# Shaping a minibinder for a Kiloniella NTF2 family protein

The starting design is a 63-residue minibinder that lays one of its strands alongside a strand of its target, a nuclear transport factor 2 (NTF2) family protein from Kiloniella.

Target sequence, possibly a single domain of the protein: MPKERQSQQNHSLVVTTRSAIDKAHTVFLRWVEAVSTRDIDTVLALYVEDAFLVPTLQNKICSTTQDRCLYFEMLFGNPDLNCRVDEWYARSNHNQKTVVLSGLYTFTFTVDKSRQTIPARFIFTFECINSKWLITGHHSSQFI

Starting binder sequence: DPIKIKLRKGEIIVDAKPGDKEAIERMNAIKEWIKENEDEDGSYDALEAFLKEKGWEFEYVDN

Modelled complex:
């Protein structure tokens, strides 16, 4: 009987594993949770020491842990702050060592009994450093 | 080396002739390595080191 289902070509044996995108996305979700619970120690630990944060609410680049700490202290001054991810997209480089994650999120909080809803665009960059995926860059801009 | 190891997003591929016992052995070793190291490997850097220590060539390919 001819073996039409078998080929003399090579066979690909495939092993699946978590991608760089999957691992960086996990870090992003930790960022969202830390912001929504105002956990400043956790959120700061997700950034590498020399990471850039370009925030919506300031006209400067946060380039040190202290810069980011001051920014998040101001942001976390809103005790009912919440961050909802509306959509996200990701890409990794050819050798799976960097990830860029971009999308839309919405911040909500209350100021003087008035609920604020601030939709924004984000981009995060990630690298694996000492076996940990960390944020190396973060830009956030408000919708008009 | 008639066995080709290809790395891409979320996948490790071992290409060889059907029934190649060395290829199956390499695939099984990679599976075992992943099981033991997945939570500790933040990238493919540790996997690359493992493959290099074994003397197994690899290349990155697009999905």
């Amino acid at each position: 009987m001819p073996k039409e289902r078998q080929s003399q070509q090579n066979h690909s044996l495939v092993v699946t594993t978590r991608s760089a995108i999957d691992k960086a996305h996990t870090v992003f979700l930790r960022w969202v949770e830390a912001v929504s619970t105002r956990d400043i120690d956790t959120v700061l630990a997700l950034y590498v020491e020399d990471a850039f944060l370009v925030p919506t609410l300031q006209n400067k680049i946060c380039s040190t842990t202290q810069d980011r700490c001051l920014y998040f202290e101001m942001l976390f001054g809103n005790p009912d702050l919440n961050c909802r991810v509306d959509e996200w997209y990701a890409r990794s480089n050819h050798n799976q060592k960097t990830v860029v994650l971009s999308g839309l999120y919405t911040f909500t909080f209350t100021v003087d009994k008035s609920r604020q809803t601030i939709p924004a665009r984000f981009i995060f960059t990630f690298e694996c450093i000492n076996s940990k995926w960390l944020i190396t860059g973060h830009h956030s801009s408000q919708f008009i | 080396d008639p066995i080709k190891i290809k790395l891409r997003k979320g996948e490790i591929i071992v290409d060889a002739k059907p029934g190649d016992k060395e290829a199956i052995e390499r695939m099984n070793a990679i599976k075992e390595w992943i099981k033991e190291n997945e939570d500790e490997d933040g990238s493919y850097d540790a996997l690359e080191a493992f493959l290099k220590e074994k003397g197994w060539e690899f290349e990155y390919v697009d999905n």

In and just before the binder's second strand, Gly10, Ile12, Val14 and Ala16 form backbone hydrogen bonds with target Thr17, Val15, Leu13 and His11, respectively. The binder's first helix covers target Leu13 and Val15. From its second helix, Asp45 and Glu48 form salt bridges with target Lys97, while Tyr60 and Asp62 in its tail meet the target loop around His94.

Nothing here is measured in a lab: the structures are predicted, and each effect is judged by how the prediction model scores the interface. Each variant is made from, and compared with, the best design so far, called the template. Mutations are always in the binder, and target residues are labelled as such.

## The first helix and the loops at either end

How does the starting design fare with Glu38 to Phe, in the loop between the helices?

Result: The variant ranks far lower and is dropped. Glu38 has no consistent target contact in the starting design, yet with Phe the model cannot place the binder reliably. No lost contact explains this, though an aromatic ring may be ill suited to such an acidic loop.

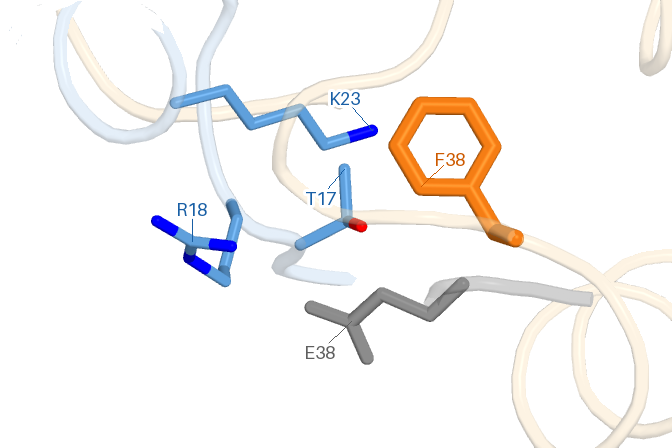
Glu38 to Phe, overlaid on the template's pose, with the old side chain in gray, the new one in orange, and target Thr17, Arg18 and Lys23 in blue. Here and below, any dashes link polar atoms that lie close in one sampled model; the text counts only contacts that most of the models share.

What follows from combining Pro18 to Arg, in the loop after the second strand, with Met27 to Gln and Ile34 to Val in the first helix?

Result: The variant outperforms the starting design in silico and becomes the template. Binder Arg18 rests against target His11, as the proline did. Gln27 keeps methionine's contact with target Leu13 and gives up the one with target Val15, but its amide adds a hydrogen bond to the backbone of target Val14. Val34 settles against target Thr17, which isoleucine only grazed.

Elsewhere, Ile30 now meets target Val15, and Asp41 loses a backbone hydrogen bond to target Lys23. A better seated helix may explain the gain, but no single mutation can be credited.

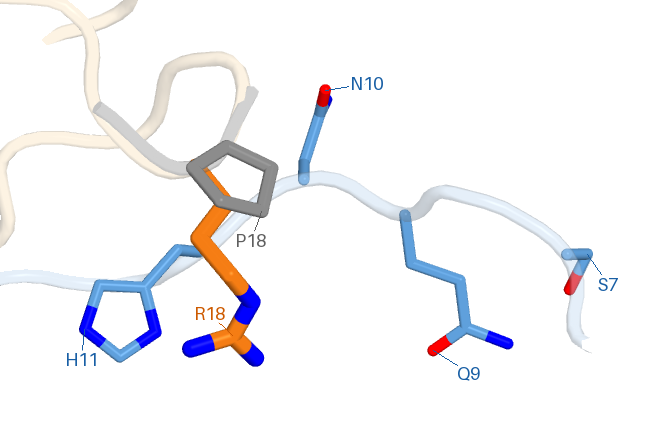
Pro18 to Arg beside target Ser7, Gln9, Asn10 and His11.

What if Gln27 to Asp in the helix is joined by Glu38 to Gln and Glu40 to Phe in the following loop?

Result: The calculation strongly disfavors the trio, and the template stays. No reliable binding arrangement emerges. Asp may be too short to reproduce Gln27's hydrogen bond, and the loop loses two negative charges that lay just within reach of target Arg18 and Lys23. These possible costs cannot be separated.

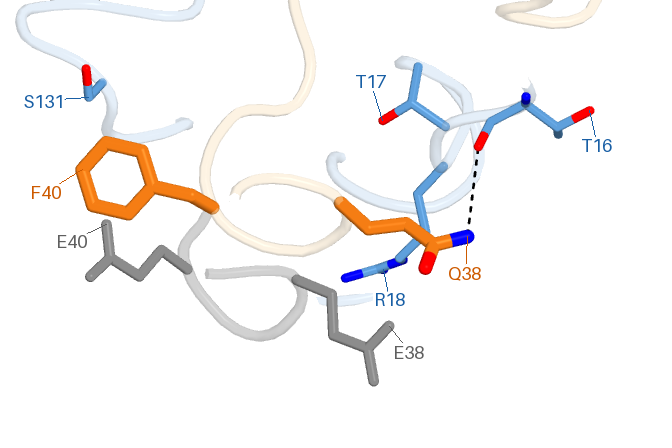
Glu40 to Phe and Glu38 to Gln, with target Thr16, Thr17, Arg18 and Ser131.

How does Glu40 to Asp compare on its own?

Result: It scores about level with the template and is not adopted. Glu40 only brushes target Arg18 and Lys23, whereas Asp40 hydrogen-bonds to that lysine through its backbone. With the charge preserved, side-chain length seems to matter little here.

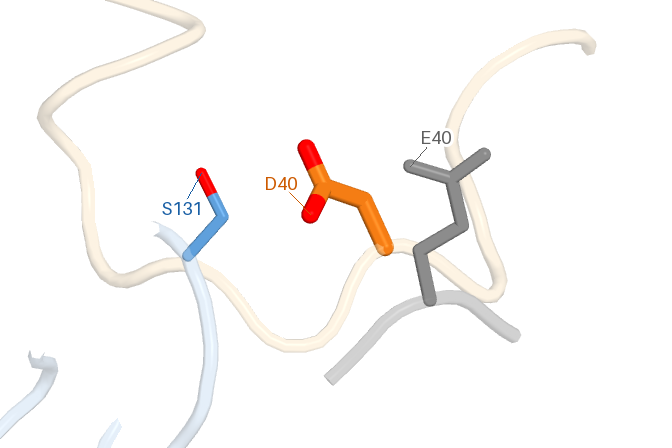
Glu40 to Asp near target Ser131.

## The paired strand and its surroundings

What does Ile13 to Tyr do in the second strand?

Result: This variant is far inferior by the score and is set aside. Ile13 lies against target Ser12, and with Tyr the binder's position becomes uncertain. Isoleucine branches close to the backbone, which suits a strand, and the larger ring may crowd the pairing.

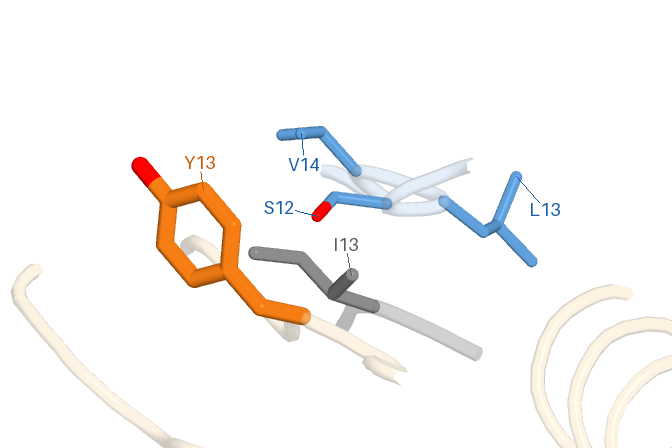
Ile13 to Tyr opposite target Ser12, Leu13 and Val14.

Just past that strand, what is the effect of Arg18 to Ser?

Result: The variant scores far below the template, so Arg stays. Binder Arg18 leans on target His11, while the Ser variant has no dependable predicted complex. Proline also reached that histidine, which suggests that the position needs more nonpolar surface than serine offers.

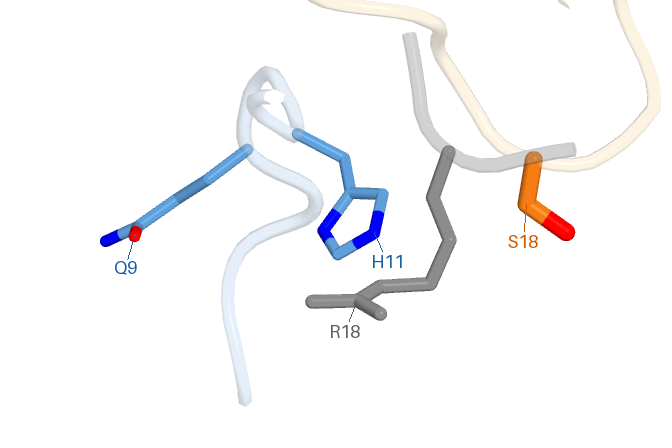
Arg18 to Ser, overlaid on the template's pose, with target Gln9 and His11.

How does the design respond to Leu7 to Ile in the first strand?

Result: It ranks higher, and Ile7 joins the template. Neither side chain makes steady contact with the target. Farther off, Asp41 comes to rest on target Lys132, and Tyr44 trades its contact with target Thr17 for a hydrogen bond to the backbone of target Arg18. The benefit is presumably indirect, perhaps through isoleucine's preference for strands or a shift in the binder's internal packing.

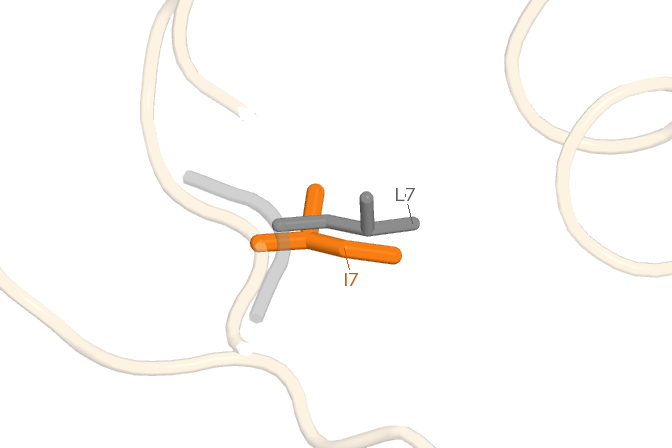
Leu7 to Ile, with no target residue near enough to be drawn.

## The tail, the helices and the strand edge

What happens in the tail with Tyr60 to Thr?

Result: The variant underperforms in silico by a wide margin and is discarded. Tyr60 spreads across target His94, Asn95 and Gln96, and its backbone hydrogen-bonds to the histidine. With Thr, the model finds no convincing placement, plausibly because a small side chain cannot cover the same surface.

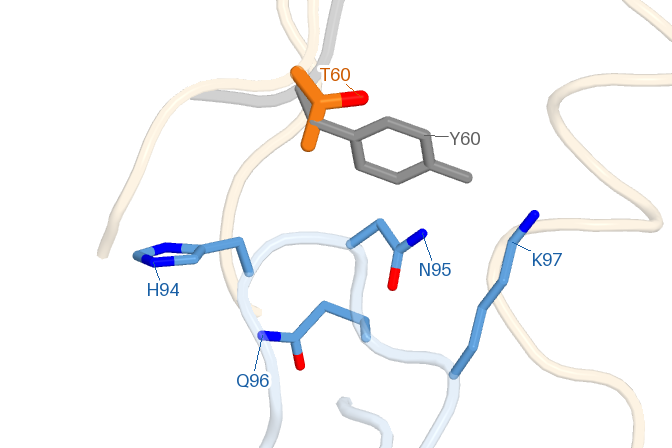
Tyr60 to Thr beside target His94, Asn95, Gln96 and Lys97.

Where does Ile24 to Leu, in the first helix, rank?

Result: It roughly ties with the template, which keeps Ile24. Leucine makes fuller contact with target Leu13, which isoleucine only skims, while Asp41 loses its contact with target Lys132. Either aliphatic shape appears acceptable here.

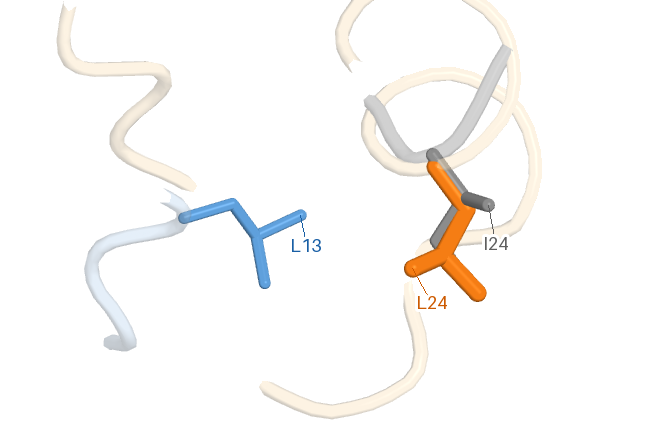
Ile24 to Leu next to target Leu13.

What comes of Lys9 to Gln and Gly42 to Glu, both in loops, together with Ile12 to Val in the second strand?

Result: The combination scores below the template and is not carried forward. Gln9 engages a patch that lysine hardly reached, hydrogen-bonding to target Ser19 and Ser92 and touching target Ile21 and Gln96. Val12 keeps the backbone bond with target Val15 but loses contact with target Thr17. Glu42 exchanges glycine's backbone bond with target Ser131 for one to target Lys23.

Gly10 and Glu11 also gain backbone bonds to target Thr17, and Tyr44 bonds to target Gln96, while Asp41 leaves target Lys132. Added hydrogen bonds thus do not guarantee a higher rank. Lost packing may outweigh them, though the mutation responsible is not isolated.

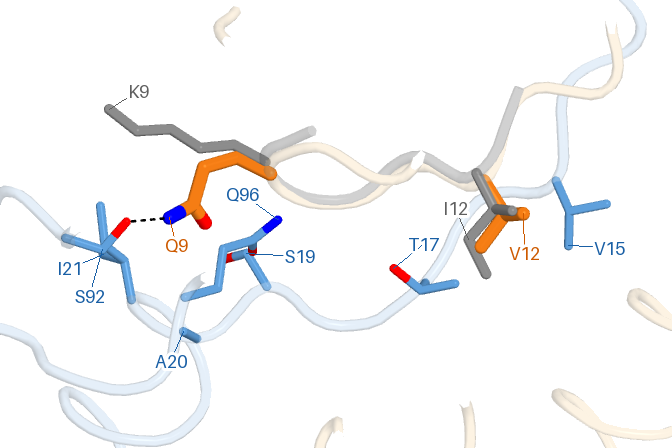
Lys9 to Gln and Ile12 to Val among target Val15, Thr17, Ser19, Ile21, Ser92 and Gln96.

What about Ile12 to Met alone?

Result: It ranks far lower, and Ile12 is retained. The backbone bond with target Val15 survives, but the side chain no longer sits against target Thr17, and Asp41 again parts from target Lys132. Flexible, unbranched methionine probably fills this space less well than isoleucine.

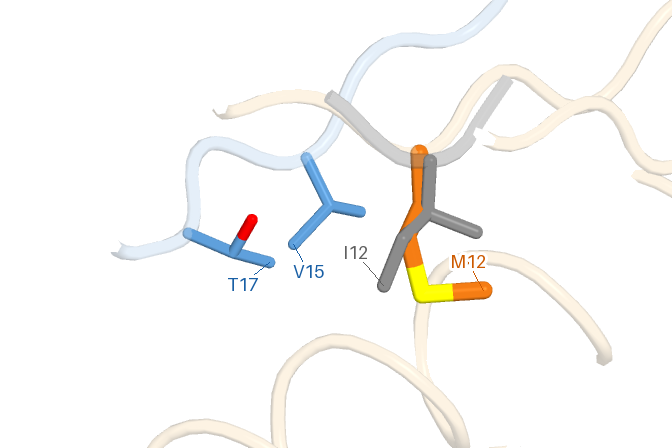
Ile12 to Met with target Val15 and Thr17.

How do Gly10 to Pro before the second strand, Gln27 to Glu in the first helix and Glu48 to Asn in the second helix fare together?

Result: They are heavily disfavored by the calculation, and none is kept. The predicted complex is unreliable, and each mutation could contribute. Proline restricts the backbone and lacks an amide hydrogen where Gly10 pairs with target Thr17. Charged Glu cannot donate a hydrogen bond to the backbone of target Val14 as Gln can, and Asn cannot form a salt bridge with target Lys97.

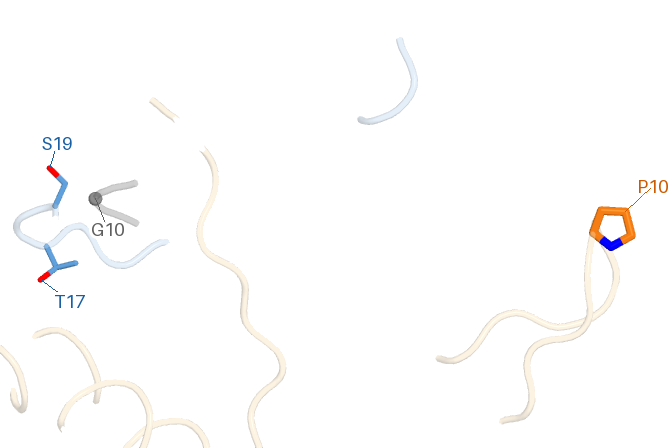
Gly10 to Pro, overlaid on the template's pose, near target Thr17 and Ser19.

What is the outcome of Ala16 to Asn at the strand's end, Arg18 to Ser just beyond it and Tyr60 to His in the tail?

Result: This set scores far below the template and is dropped. In the template, Ala16 and Arg18 pair through their backbones with target His11 and Gln9, and Tyr60 covers the loop at target His94. The variant cannot be positioned with confidence. Ser18 was very costly in an earlier template and may suffice, so little follows about Asn16.

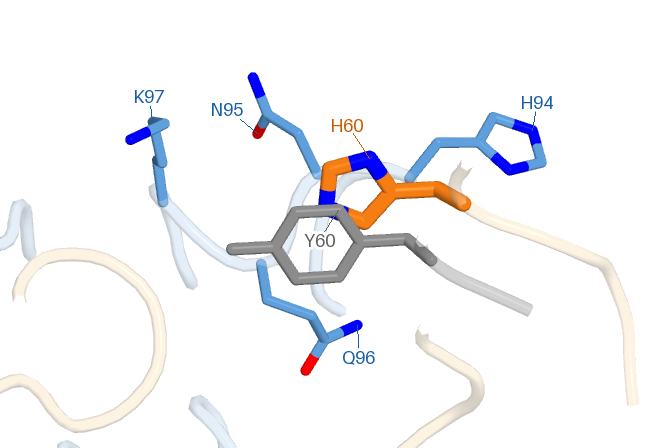
Tyr60 to His with target His94, Asn95, Gln96 and Lys97.

How does Ile30 to Glu, in the first helix, affect the design?

Result: The variant is markedly inferior by the score, leaving the template unchanged. Ile30 makes a nonpolar contact with target Val15, and Glu yields no trustworthy arrangement. Burying a carboxylate against valine would strip away its water without supplying a partner, a likely source of the penalty.

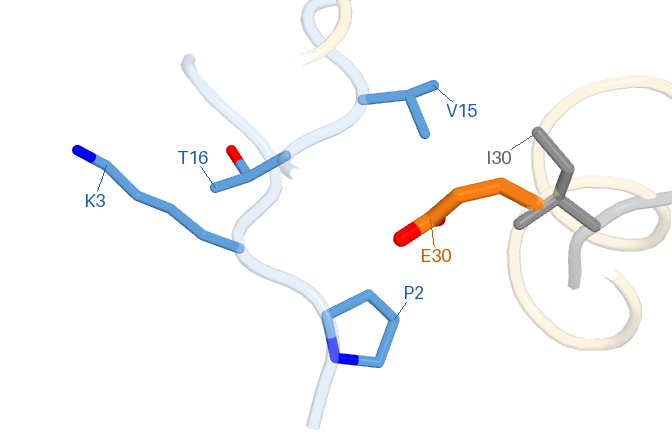
Ile30 to Glu with target Pro2, Lys3, Val15 and Thr16.

What does Tyr60 to His do by itself?

Result: It greatly underperforms the template in silico, so Tyr remains. Where tyrosine spans target His94, Asn95 and Gln96, histidine leaves the binder's placement unresolved. Since both Thr and His fall short, this patch seems to prefer a larger, more hydrophobic ring.

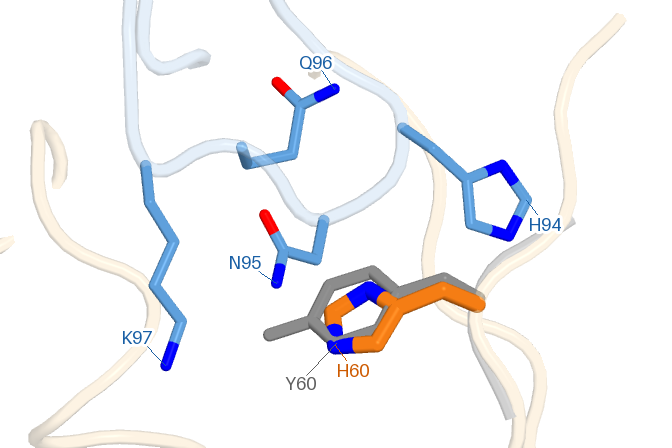
Tyr60 to His, overlaid on the template's pose, beside target His94, Asn95, Gln96 and Lys97.

In the second helix, what follows from Glu48 to Lys?

Result: The variant ranks much lower and is set aside. Glu48 forms a salt bridge with target Lys97, and after the charge reversal the model settles on no clear complex. Repulsion between the two lysines is a reasonable inference.

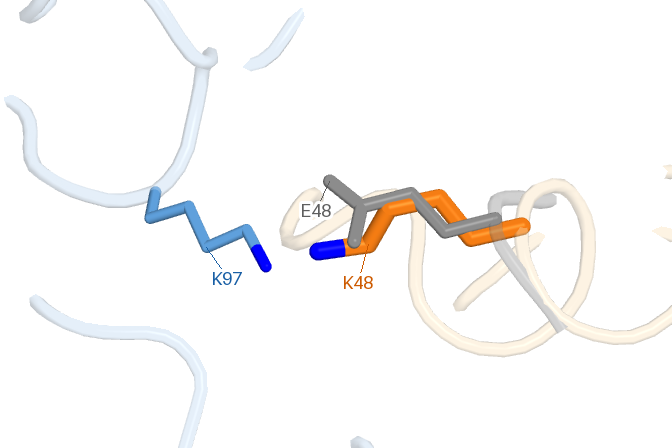
Glu48 to Lys, overlaid on the template's pose, with target Lys97.

## Along the target strand from His11 to Thr17

How does Asp15 to Asn fare in the second strand?

Result: It is superior by the score and becomes the template. Asp15 hydrogen-bonds to target Ser12, whereas Asn15 only brushes target His11 and Ser12. The new contacts appear in the loop between the helices, where Asp39 forms a salt bridge with target Arg18 and Asp41 bonds to the backbone of target Trp133. The local contacts do not explain the gain, although removing the charge may let the binder seat differently.

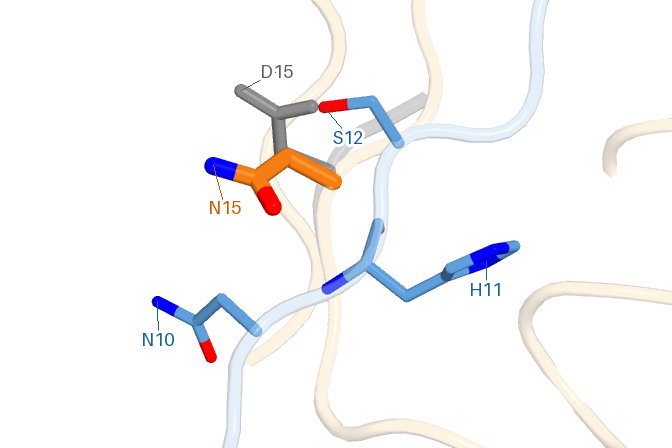
Asp15 to Asn opposite target Asn10, His11 and Ser12.

What happens with Ala23 to Arg, early in the first helix?

Result: The calculation sharply disfavors it, and Ala stays. Ala23 just reaches target Leu13, and the Arg variant has no assured placement. A long, charged side chain may find neither room nor a polar partner beside that leucine.

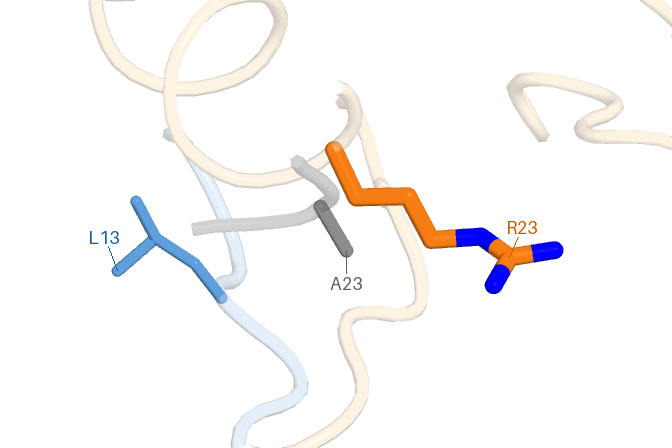
Ala23 to Arg near target Leu13.

How does Ile12 to Tyr compare with the template?

Result: It scores far below and is not adopted. Ile12 pairs with the backbone of target Val15 and fits against target Thr17, while Tyr leaves the complex ill defined. Taken with the Met and Val variants, this suggests a site that selects for isoleucine's particular size and shape.

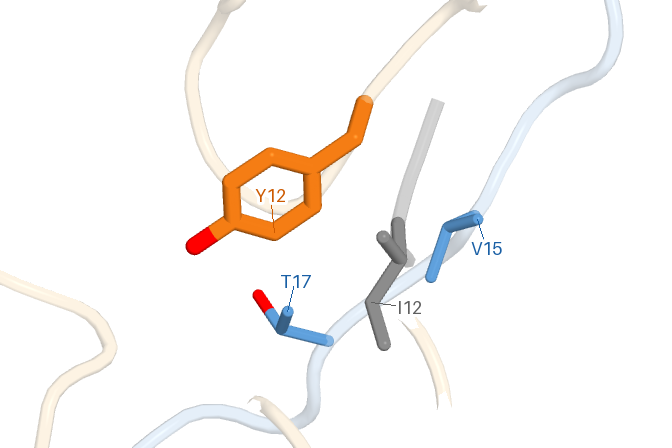
Ile12 to Tyr beside target Val15 and Thr17.

## The whole interface

The best design carries Leu7 to Ile, Asp15 to Asn, Pro18 to Arg, Met27 to Gln and Ile34 to Val. It ranks far higher than the starting design, and its interface is predicted with confidence.

Final binder sequence: DPIKIKIRKGEIIVNAKRGDKEAIERQNAIKEWVKENEDEDGSYDALEAFLKEKGWEFEYVDN

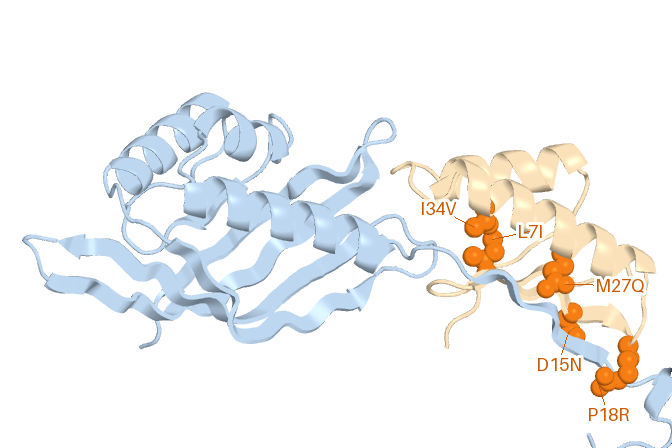
The final complex, with the target in pale blue, the binder in pale orange and the side chains that differ from the start as orange spheres.

The predictions favor a binder that pairs its backbone with the target from Gln9 to Thr17, using binder positions 10, 12, 14, 16 and 18. Along this edge they prefer isoleucine at 12 and 13, neutral Asn over Asp at 15, and a side chain at 18, such as Arg, that can lie against target His11. Behind it, Ile is favored over Leu at 7.

In the favored design, Gln27, Ile30, Lys31 and Val34 cover target Leu13, Val15 and Thr17, with Gln27 also supplying a hydrogen bond. The binder's acidic loop, Glu38 to Asp41, engages target Thr17, Arg18, Lys23, Lys132 and Trp133, and Tyr44 lies against target Ser19 and Gln96. Negative charge suits the area near target Lys97, where Asp45 holds the salt bridge in the final complex. The loop at target His94 is served by the broad ring of Tyr60 and a hydrogen bond from Asp62.

The calculations argue against Met or Tyr at binder position 12, Tyr at 13, Ser at 18, Arg at 23, Glu at 30, Phe at 38, Lys at 48, and Thr or His at 60. Overall, they favor compact, closely fitting side chains along the paired strand, acidic ones facing the target's basic residues, and a tyrosine in the tail.